Scientist: The target is the POTRA domain of the cell division protein DivIB from Lactobacillus delbrueckii subsp. bulgaricus: ADVSTVRVLGADDLDGKSMVEVAQIKASDKVVDALRGQKKISKKLAAKYPEVASVTLSVKGLNTLNMQVHER

The starting binder is a nanobody: QVQLVESGGGMVQPGGSLRLSCAASGFRFEYFTMSWVRRAPGKGPEWVSTITGTLGTTSYADSVKGRFTISRDNAKNTLYLQMNSLKPEDTALYYCARHSNSDGDPTFQHWGQGTQVTVSS

Backbone model:
Amino acid sequence: ADVSTVRVLGADDLDGKSMVEVAQIKASDKVVDALRGQKKISKKLAAKYPEVASVTLSVKGLNTLNMQVHER
Amino acid sequence: QVQLVESGGGMVQPGGSLRLSCAASGFRFEYFTMSWVRRAPGKGPEWVSTITGTLGTTSYADSVKGRFTISRDNAKNTLYLQMNSLKPEDTALYYCARHSNSDGDPTFQHWGQGTQVTVSS
């Protein structure tokens, strides 16, 4: 299924729309493809946001990715 | 506490220019996607322009492309809208808005009080 929503968990000071742009997650991407690229996505986000140690992706429902932020 | 305060509105003739400002406080401004939304008399809200946090990618409604420019100064926690070639149909109350934290959620969590722009002969 296509990614329609990305929820950011674990960080109130981070913006999901900006983070998905940095991570290069597109609305045309399939959920499974985003999950497959989790390690690269986590590395991009940790490089860009000093507060971010890593990010874990999971699926909620059909079209939603949860982006769990693990802070330093 | 999140605060957004718009300013810079006024009365101008058609073809004129104005620059709106929005002073932001209470959050990490540089990380957040921000929008301008306007509401003309008797109408609902109309999205005008968005600038993303971090990378600063801009987008515009078709009705304002080529005439309006959104920008931000993260050092001053300030969002701007440069409006050129103003038309009477641009008359509206202009709001600075911060999006929800979730991508794909069209809602705005925070709004300013708005600044009035009136374009009239």
């Amino acid at each position: 299924a296509d990614v329609s929503t990305v929820r950011v968990l674990g960080a109130d000071d981070l913006d999901g729309k900006s983070m998905v742009e940095v991570a290069q997650i597109k609305a045309s991407d399939k959920v499974v493809d985003a999950l497959r690229g989790q390690k690269k996505i986590s590395k991009k986000l940790a490089a860009k946001y000093p507060e971010v140690a890593s990010v874990t992706l999971s699926v909620k429902g059909l079209n939603t990715l949860n982006m769990q932020v693990h802070e330093r | 506490q999140v605060q957004l305060v718009e300013s810079g509105g006024g009365m101008v003739q058609p073809g004129g220019s104005l620059r709106l400002s929005c002073a932001a406080s209470g959050f990490r401004f540089e990380y957040f996607t921000m929008s301008w939304v306007r509401r003309a008399p008797g109408k609902g809200p109309e999205w005008v322009s968005t600038i993303t946090g971090t990378l600063g990618t801009t987008s515009y409604a078709d009705s304002v492309k080529g005439r309006f420019t959104i920008s931000r100064d993260n050092a001053k926690n300030t969002l701007y809208l440069q409006m050129n070639s103003l038309k009477p149909e641009d008359t509206a109350l202009y709001y600075c808005a911060r999006h929800s934290n979730s991508d794909g959620d069209p809602t705005f969590q925070h709004w300013g009080q708005g600044t009035q722009v009136t374009v009239s002969s």

Where does it sit?

Colleague: Mainly on the target's loop and helix from Asp13 to Val22, with a strand around Val6 and a patch from Lys48 to Glu51. Numbering is sequential along each chain, with no antibody scheme. Every outcome comes from evaluating the interface of a predicted structure, so neither structures nor outcomes are measured.

Scientist: In the first trial, do T33S and T54F together strengthen binding?

Colleague: No, predicted binding gets far weaker. Thr33 in CDR1 hydrogen-bonds to target Asp15 and Ser18, and Thr54 in CDR2 to target Tyr49. Serine removes a methyl group, while phenylalanine trades a hydroxyl for bulk. The variant cannot be placed reliably, and neither change can be singled out.

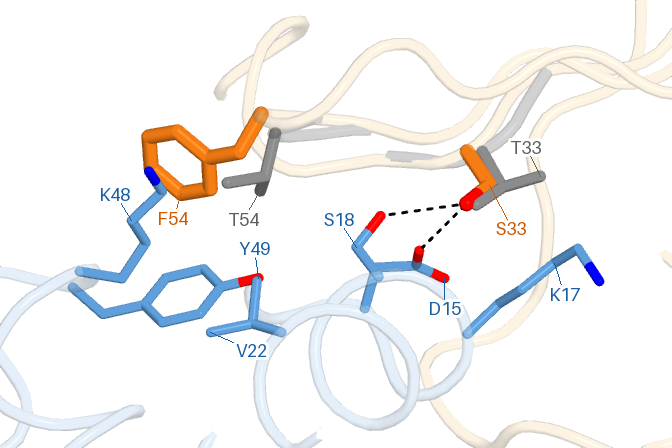
T33S and T54F near target Asp15, Ser18 and Tyr49, with old side chains gray, new ones orange and target residues blue. Each close-up shows one of several predicted models, with close polar atoms joined by dashes; only those that persist from model to model count as bonds in the text.

Scientist: Should D103Y be considered a gain-of-binding variant?

Colleague: Yes, it gains predicted binding and becomes the parent sequence. Both residues at this CDR3 position form a backbone hydrogen bond with target Val6 and touch target Val20. Tyrosine gives up aspartate's contact with target Lys17 but lies against target Ser4, Thr5 and Val6, so its ring probably covers that surface better.

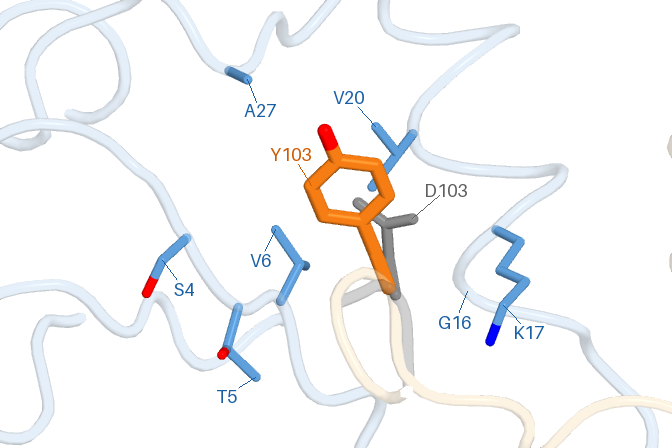
D103Y beside target Ser4, Thr5, Val6 and Val20.

Scientist: How would you tag L55V: better, worse or tie?

Colleague: A predicted tie, so the parent sequence stays. Leu55 in CDR2 touches target Glu21 and Val22. The shorter valine reaches only Glu21, suggesting the other contact adds little.

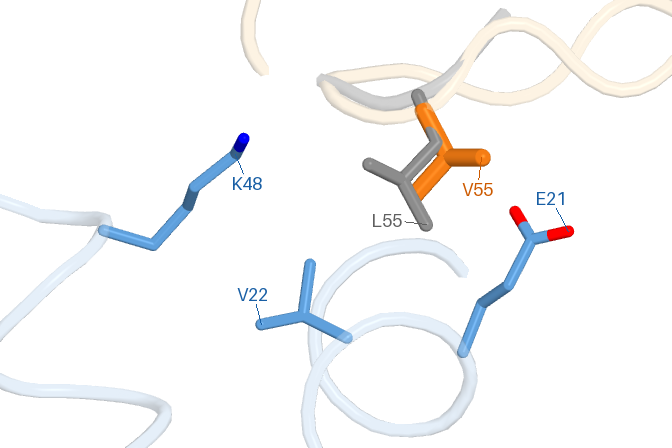
L55V beside target Glu21, Val22 and Lys48.

Scientist: Does binding get worse or better with L55H?

Colleague: Far worse, the prediction says, with no dependable binding position. A rigid, polar ring may fit poorly against the target helix, where aliphatic leucine and valine both serve.

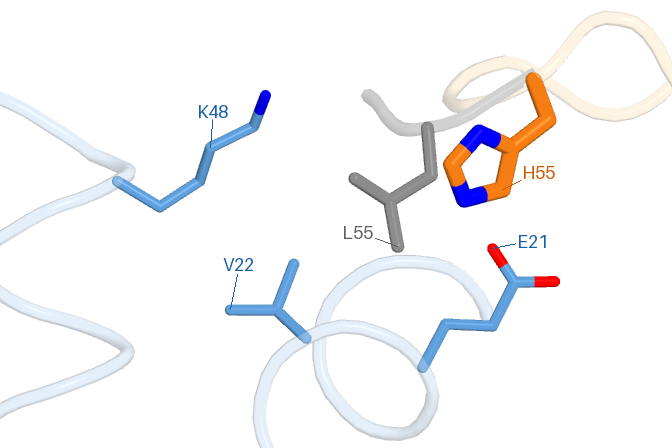
L55H near target Glu21, Val22 and Lys48.

Scientist: Is H99D with N101V a stronger binder than the parent sequence, or a weaker one?

Colleague: A much weaker one, as modelled. In the parent's CDR3, His99 rests on target Lys17 and Asn101 hydrogen-bonds to the backbone of target Leu14. The changes remove the ring and the amide. Either loss could matter, but the variant's placement is too uncertain to tell.

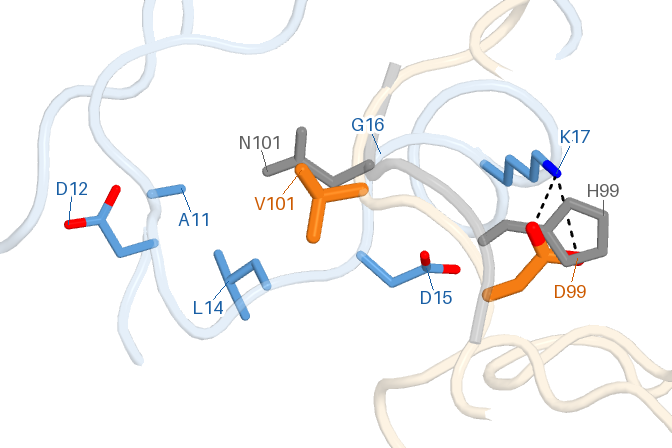
H99D and N101V near target Leu14, Gly16 and Lys17.

Scientist: Is F32Y better, worse or the same?

Colleague: Much worse in predicted binding. Phe32 in CDR1 nestles against target Asp13, Leu14 and Asp15. Tyrosine adds only a hydroxyl, yet no convincing complex forms, so that loop may leave no room for it.

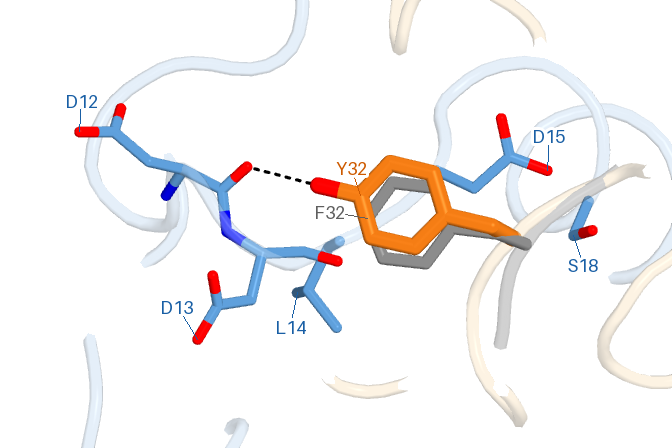
F32Y against target Asp13, Leu14 and Asp15.

Scientist: Does L55V with S102D strengthen binding?

Colleague: Yes, it strengthens predicted binding, and both changes carry forward. L55V alone ties, which points to S102D in CDR3. The serine has a backbone hydrogen bond to target Lys17. Aspartate rests against target Arg7 and hydrogen-bonds to the backbone of target Val8, plausibly anchoring the loop along the strand.

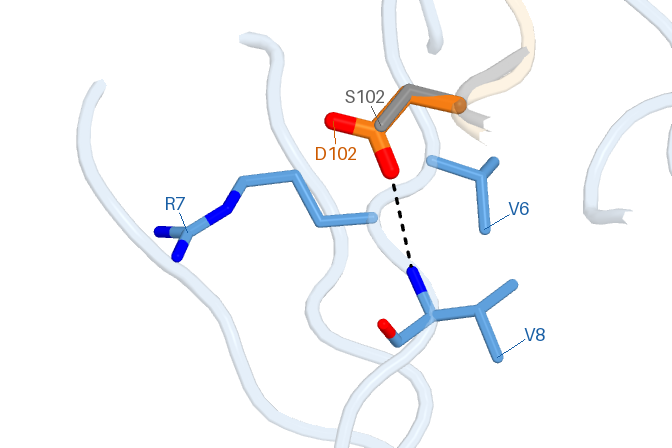
S102D beside target Val6, Arg7 and Val8.

Scientist: Does Q109S count as a gain of binding?

Colleague: Yes, a computed gain, and it joins the parent sequence. Neither glutamine nor serine at this CDR3 position touches the target consistently, so contacts do not explain it.

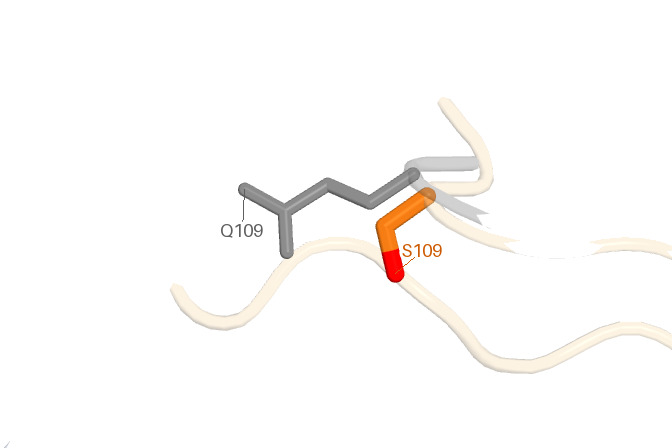
Q109S, with no target residue near enough to draw.

Scientist: Better, worse or tie for T54F with Y103D?

Colleague: Worse, by prediction. Binder Phe54 still touches target Val22, Lys48 and Tyr49, but lacks threonine's hydrogen bond to Tyr49. Binder Asp103 gives up the ring's packing along target Ser4 to Val6. That undoes an earlier gain, so phenylalanine's share of the loss is unclear.

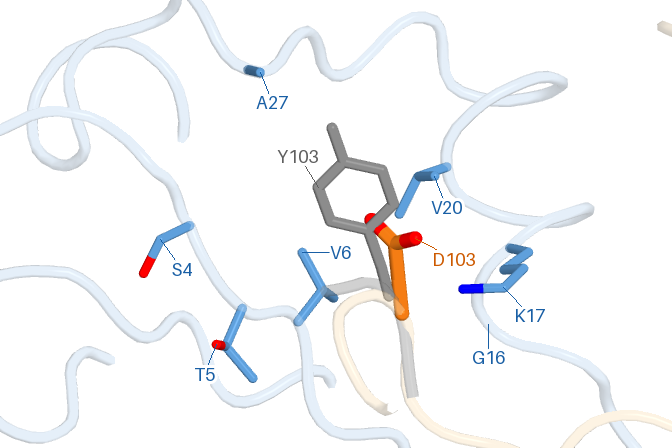
Y103D near target Ser4, Thr5, Val6 and Val20.

Scientist: Does T54F with V55K make binding worse or better?

Colleague: It is expected to get far worse, and the new contacts are uncertain. Binder Val55 touches target Glu21, so lysine might seem a natural charge partner. Two larger neighbors may instead crowd CDR2 against the helix, though this trial cannot separate them.

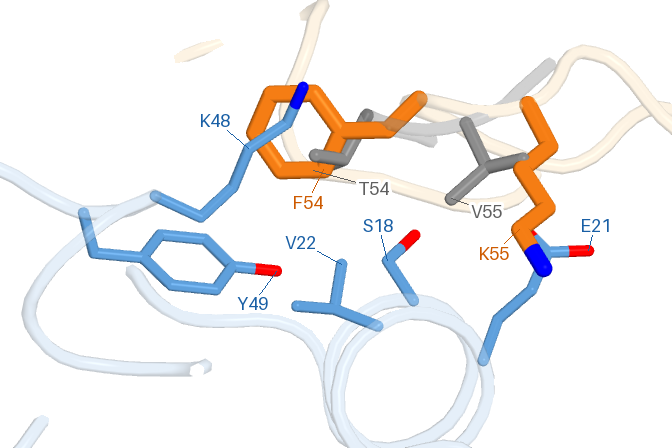
T54F and V55K near target Glu21, Val22 and Tyr49.

Scientist: Which describes Y31L, a stronger binder or a weaker one?

Colleague: A far weaker one in the prediction, without a settled position. Tyr31 in CDR1 lies against target Leu14, Tyr49 and Glu51, and hydrogen-bonds to that glutamate. Leucine is hydrophobic but offers neither the flat ring nor the hydroxyl.

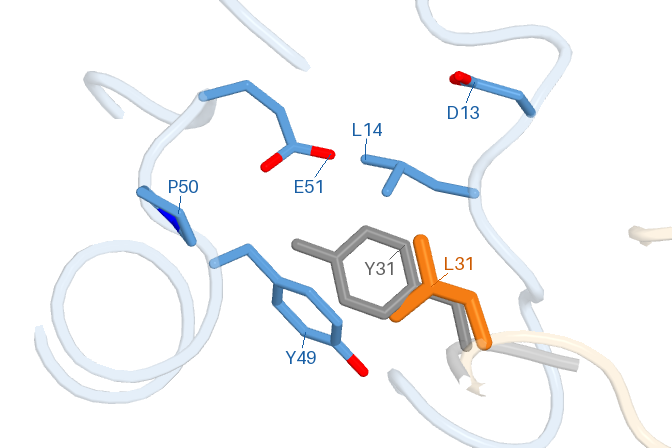
Y31L among target Leu14, Tyr49 and Glu51.

Scientist: Is Y103H better than the parent sequence, worse or the same?

Colleague: Worse, as computed. Histidine keeps the backbone bond to target Val6 and the packing against target Val6 and Val20, but loses target Ser4 and Thr5. Tyrosine's longer reach seems to matter.

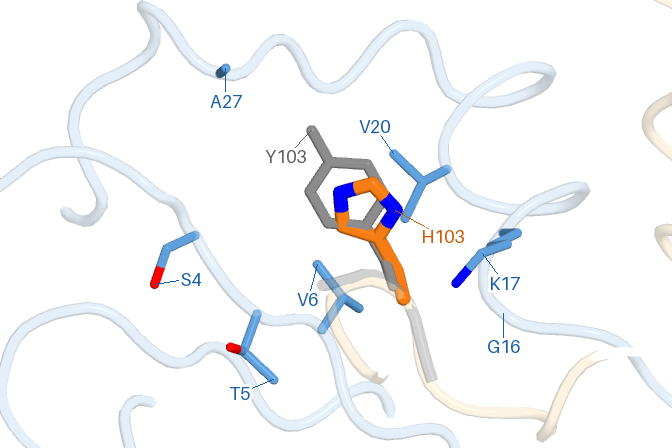
Y103H beside target Ser4, Thr5, Val6 and Val20.

Scientist: Does Y31W strengthen binding?

Colleague: No, modelled binding gets far weaker, with no trustworthy arrangement. Tryptophan is aromatic but bulkier, and has no hydroxyl for target Glu51. Together with leucine, it suggests that this spot favors tyrosine's particular shape and hydrogen bonding.

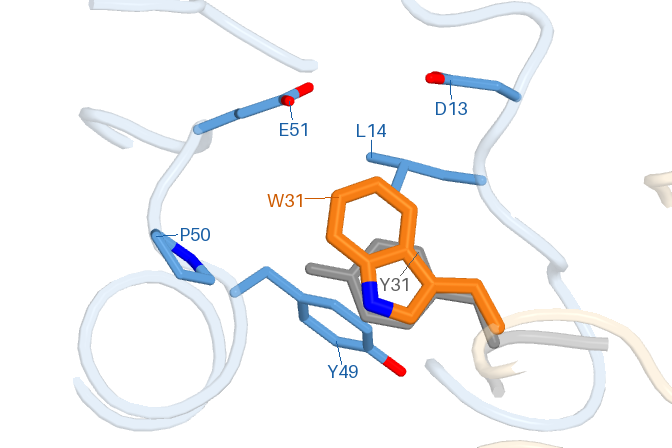
Y31W among target Leu14, Tyr49 and Glu51.

Scientist: Is T52K with D102S a gain-of-binding variant?

Colleague: No, it loses predicted binding heavily. Thr52 in CDR2 hydrogen-bonds to target Glu21, which lysine only grazes despite its opposite charge. Binder Ser102 drops the contacts with target Arg7 and Val8. Binder Thr33 also loses hydrogen bonds, suggesting the disturbance spreads into CDR1.

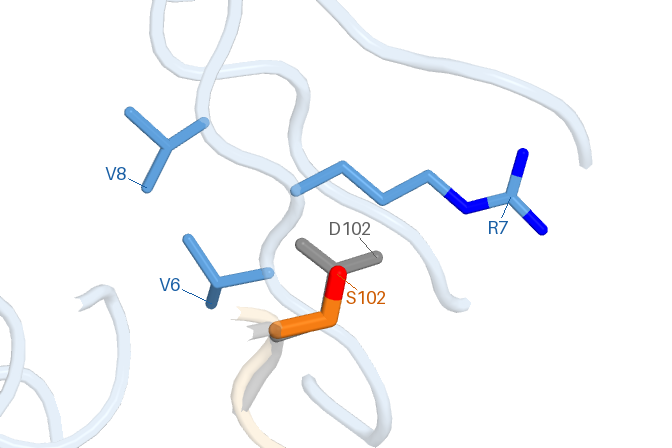
D102S near target Val6, Arg7 and Val8.

Scientist: What tag does G53Q get: better, worse or tie?

Colleague: Worse, by a wide predicted margin. The backbone of Gly53 in CDR2 hydrogen-bonds to target Ser18. So close an approach probably leaves no space for glutamine, and the variant has no reliable placement.

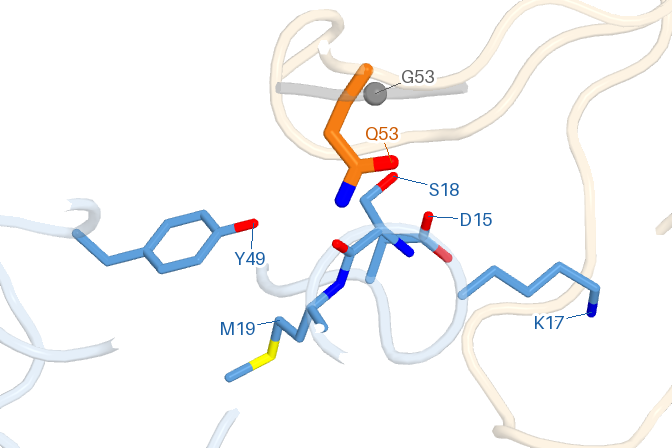
G53Q laid onto the parent's pose, near target Asp15, Ser18 and Tyr49.

Scientist: Does binding get worse or better with N101T and D102V?

Colleague: Better, the prediction says, and both are kept. Binder Thr101 loses asparagine's hydrogen bonds to target Leu14 and Lys17, retains the backbone bond to target Gly16, and now leans on target Asp15. Binder Val102 loses the bond to target Val8 but still touches target Arg7, so a negative charge seems unnecessary. These branched side chains may pack well or stiffen the loop, but neither earns the credit alone.

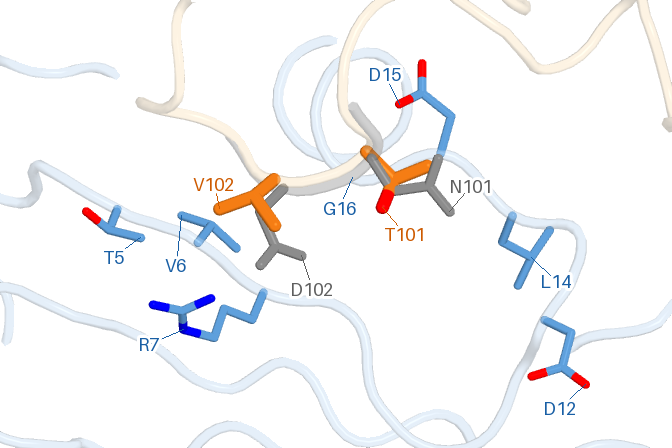
N101T and D102V near target Arg7, Asp15 and Gly16.

Scientist: Is G53D with D105R a stronger binder or a weaker one?

Colleague: Predicted to be much weaker, with no clear binding position. Binder Gly53 and Asp105 use their backbones to bond with target Ser18 and Lys17, respectively. The new aspartate may crowd the helix, or the arginine in CDR3 may repel that lysine.

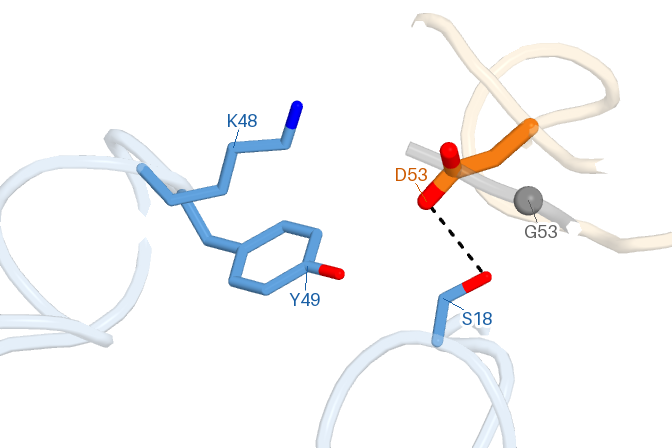
G53D near target Ser18, Lys48 and Tyr49.

Scientist: And is G53S better, worse or the same?

Colleague: Far worse, as modelled. Serine hydrogen-bonds to target Ser18 in place of glycine's backbone. However, binder Thr33 loses its side-chain bonds to target Asp15 and Ser18, and binder Phe32 leaves target Leu14. Even a small side chain here appears to displace CDR1.

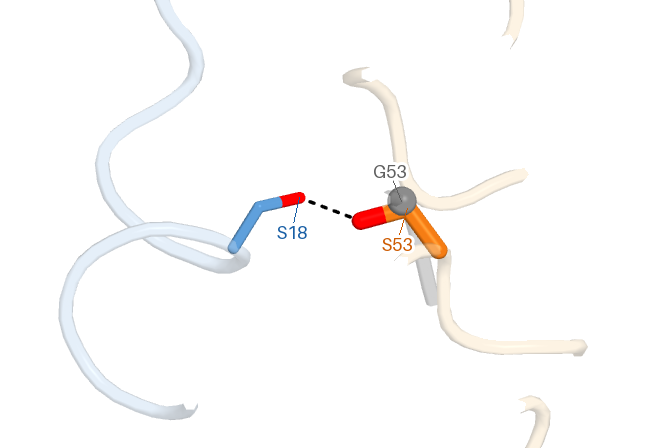
G53S beside target Ser18.

Scientist: Which design is best overall?

Colleague: The one carrying L55V, N101T, S102V, D103Y and Q109S. Its predicted binding is far better than the start's, and its interface is modelled with confidence: QVQLVESGGGMVQPGGSLRLSCAASGFRFEYFTMSWVRRAPGKGPEWVSTITGTVGTTSYADSVKGRFTISRDNAKNTLYLQMNSLKPEDTALYYCARHSTVYGDPTFSHWGQGTQVTVSS

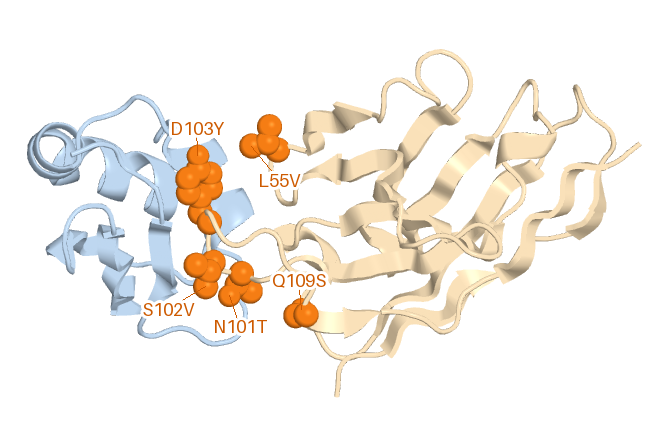
The whole final complex, with the target pale blue, the binder pale orange and side chains that differ from the start as orange spheres.

Scientist: So what does this target want from a binder?

Colleague: In CDR1, the predictions favor Tyr31 against target Leu14, Tyr49 and Glu51, and Phe32 against the target loop around Leu14. Binder Thr33 supplies hydrogen bonds to target Asp15 and Ser18, and binder Arg28 a salt bridge to target Glu51.

In CDR2, they favor glycine at 53, leucine or valine at 55, and small hydroxyl-bearing residues nearby: Thr52 and Thr57 for target Glu21, and Thr54 for target Tyr49. In CDR3, they favor backbone hydrogen bonds to target Val6, Gly16 and Lys17, with the compact Thr101 and Val102 pair and a tyrosine at 103 covering the strand.

They argue against replacing binder Tyr31, adding a hydroxyl at 32, adding a side chain at 53, or putting histidine at 55. The paired changes that put lysine near target Glu21 also fare badly, so close fit appears to count for more than matching charges.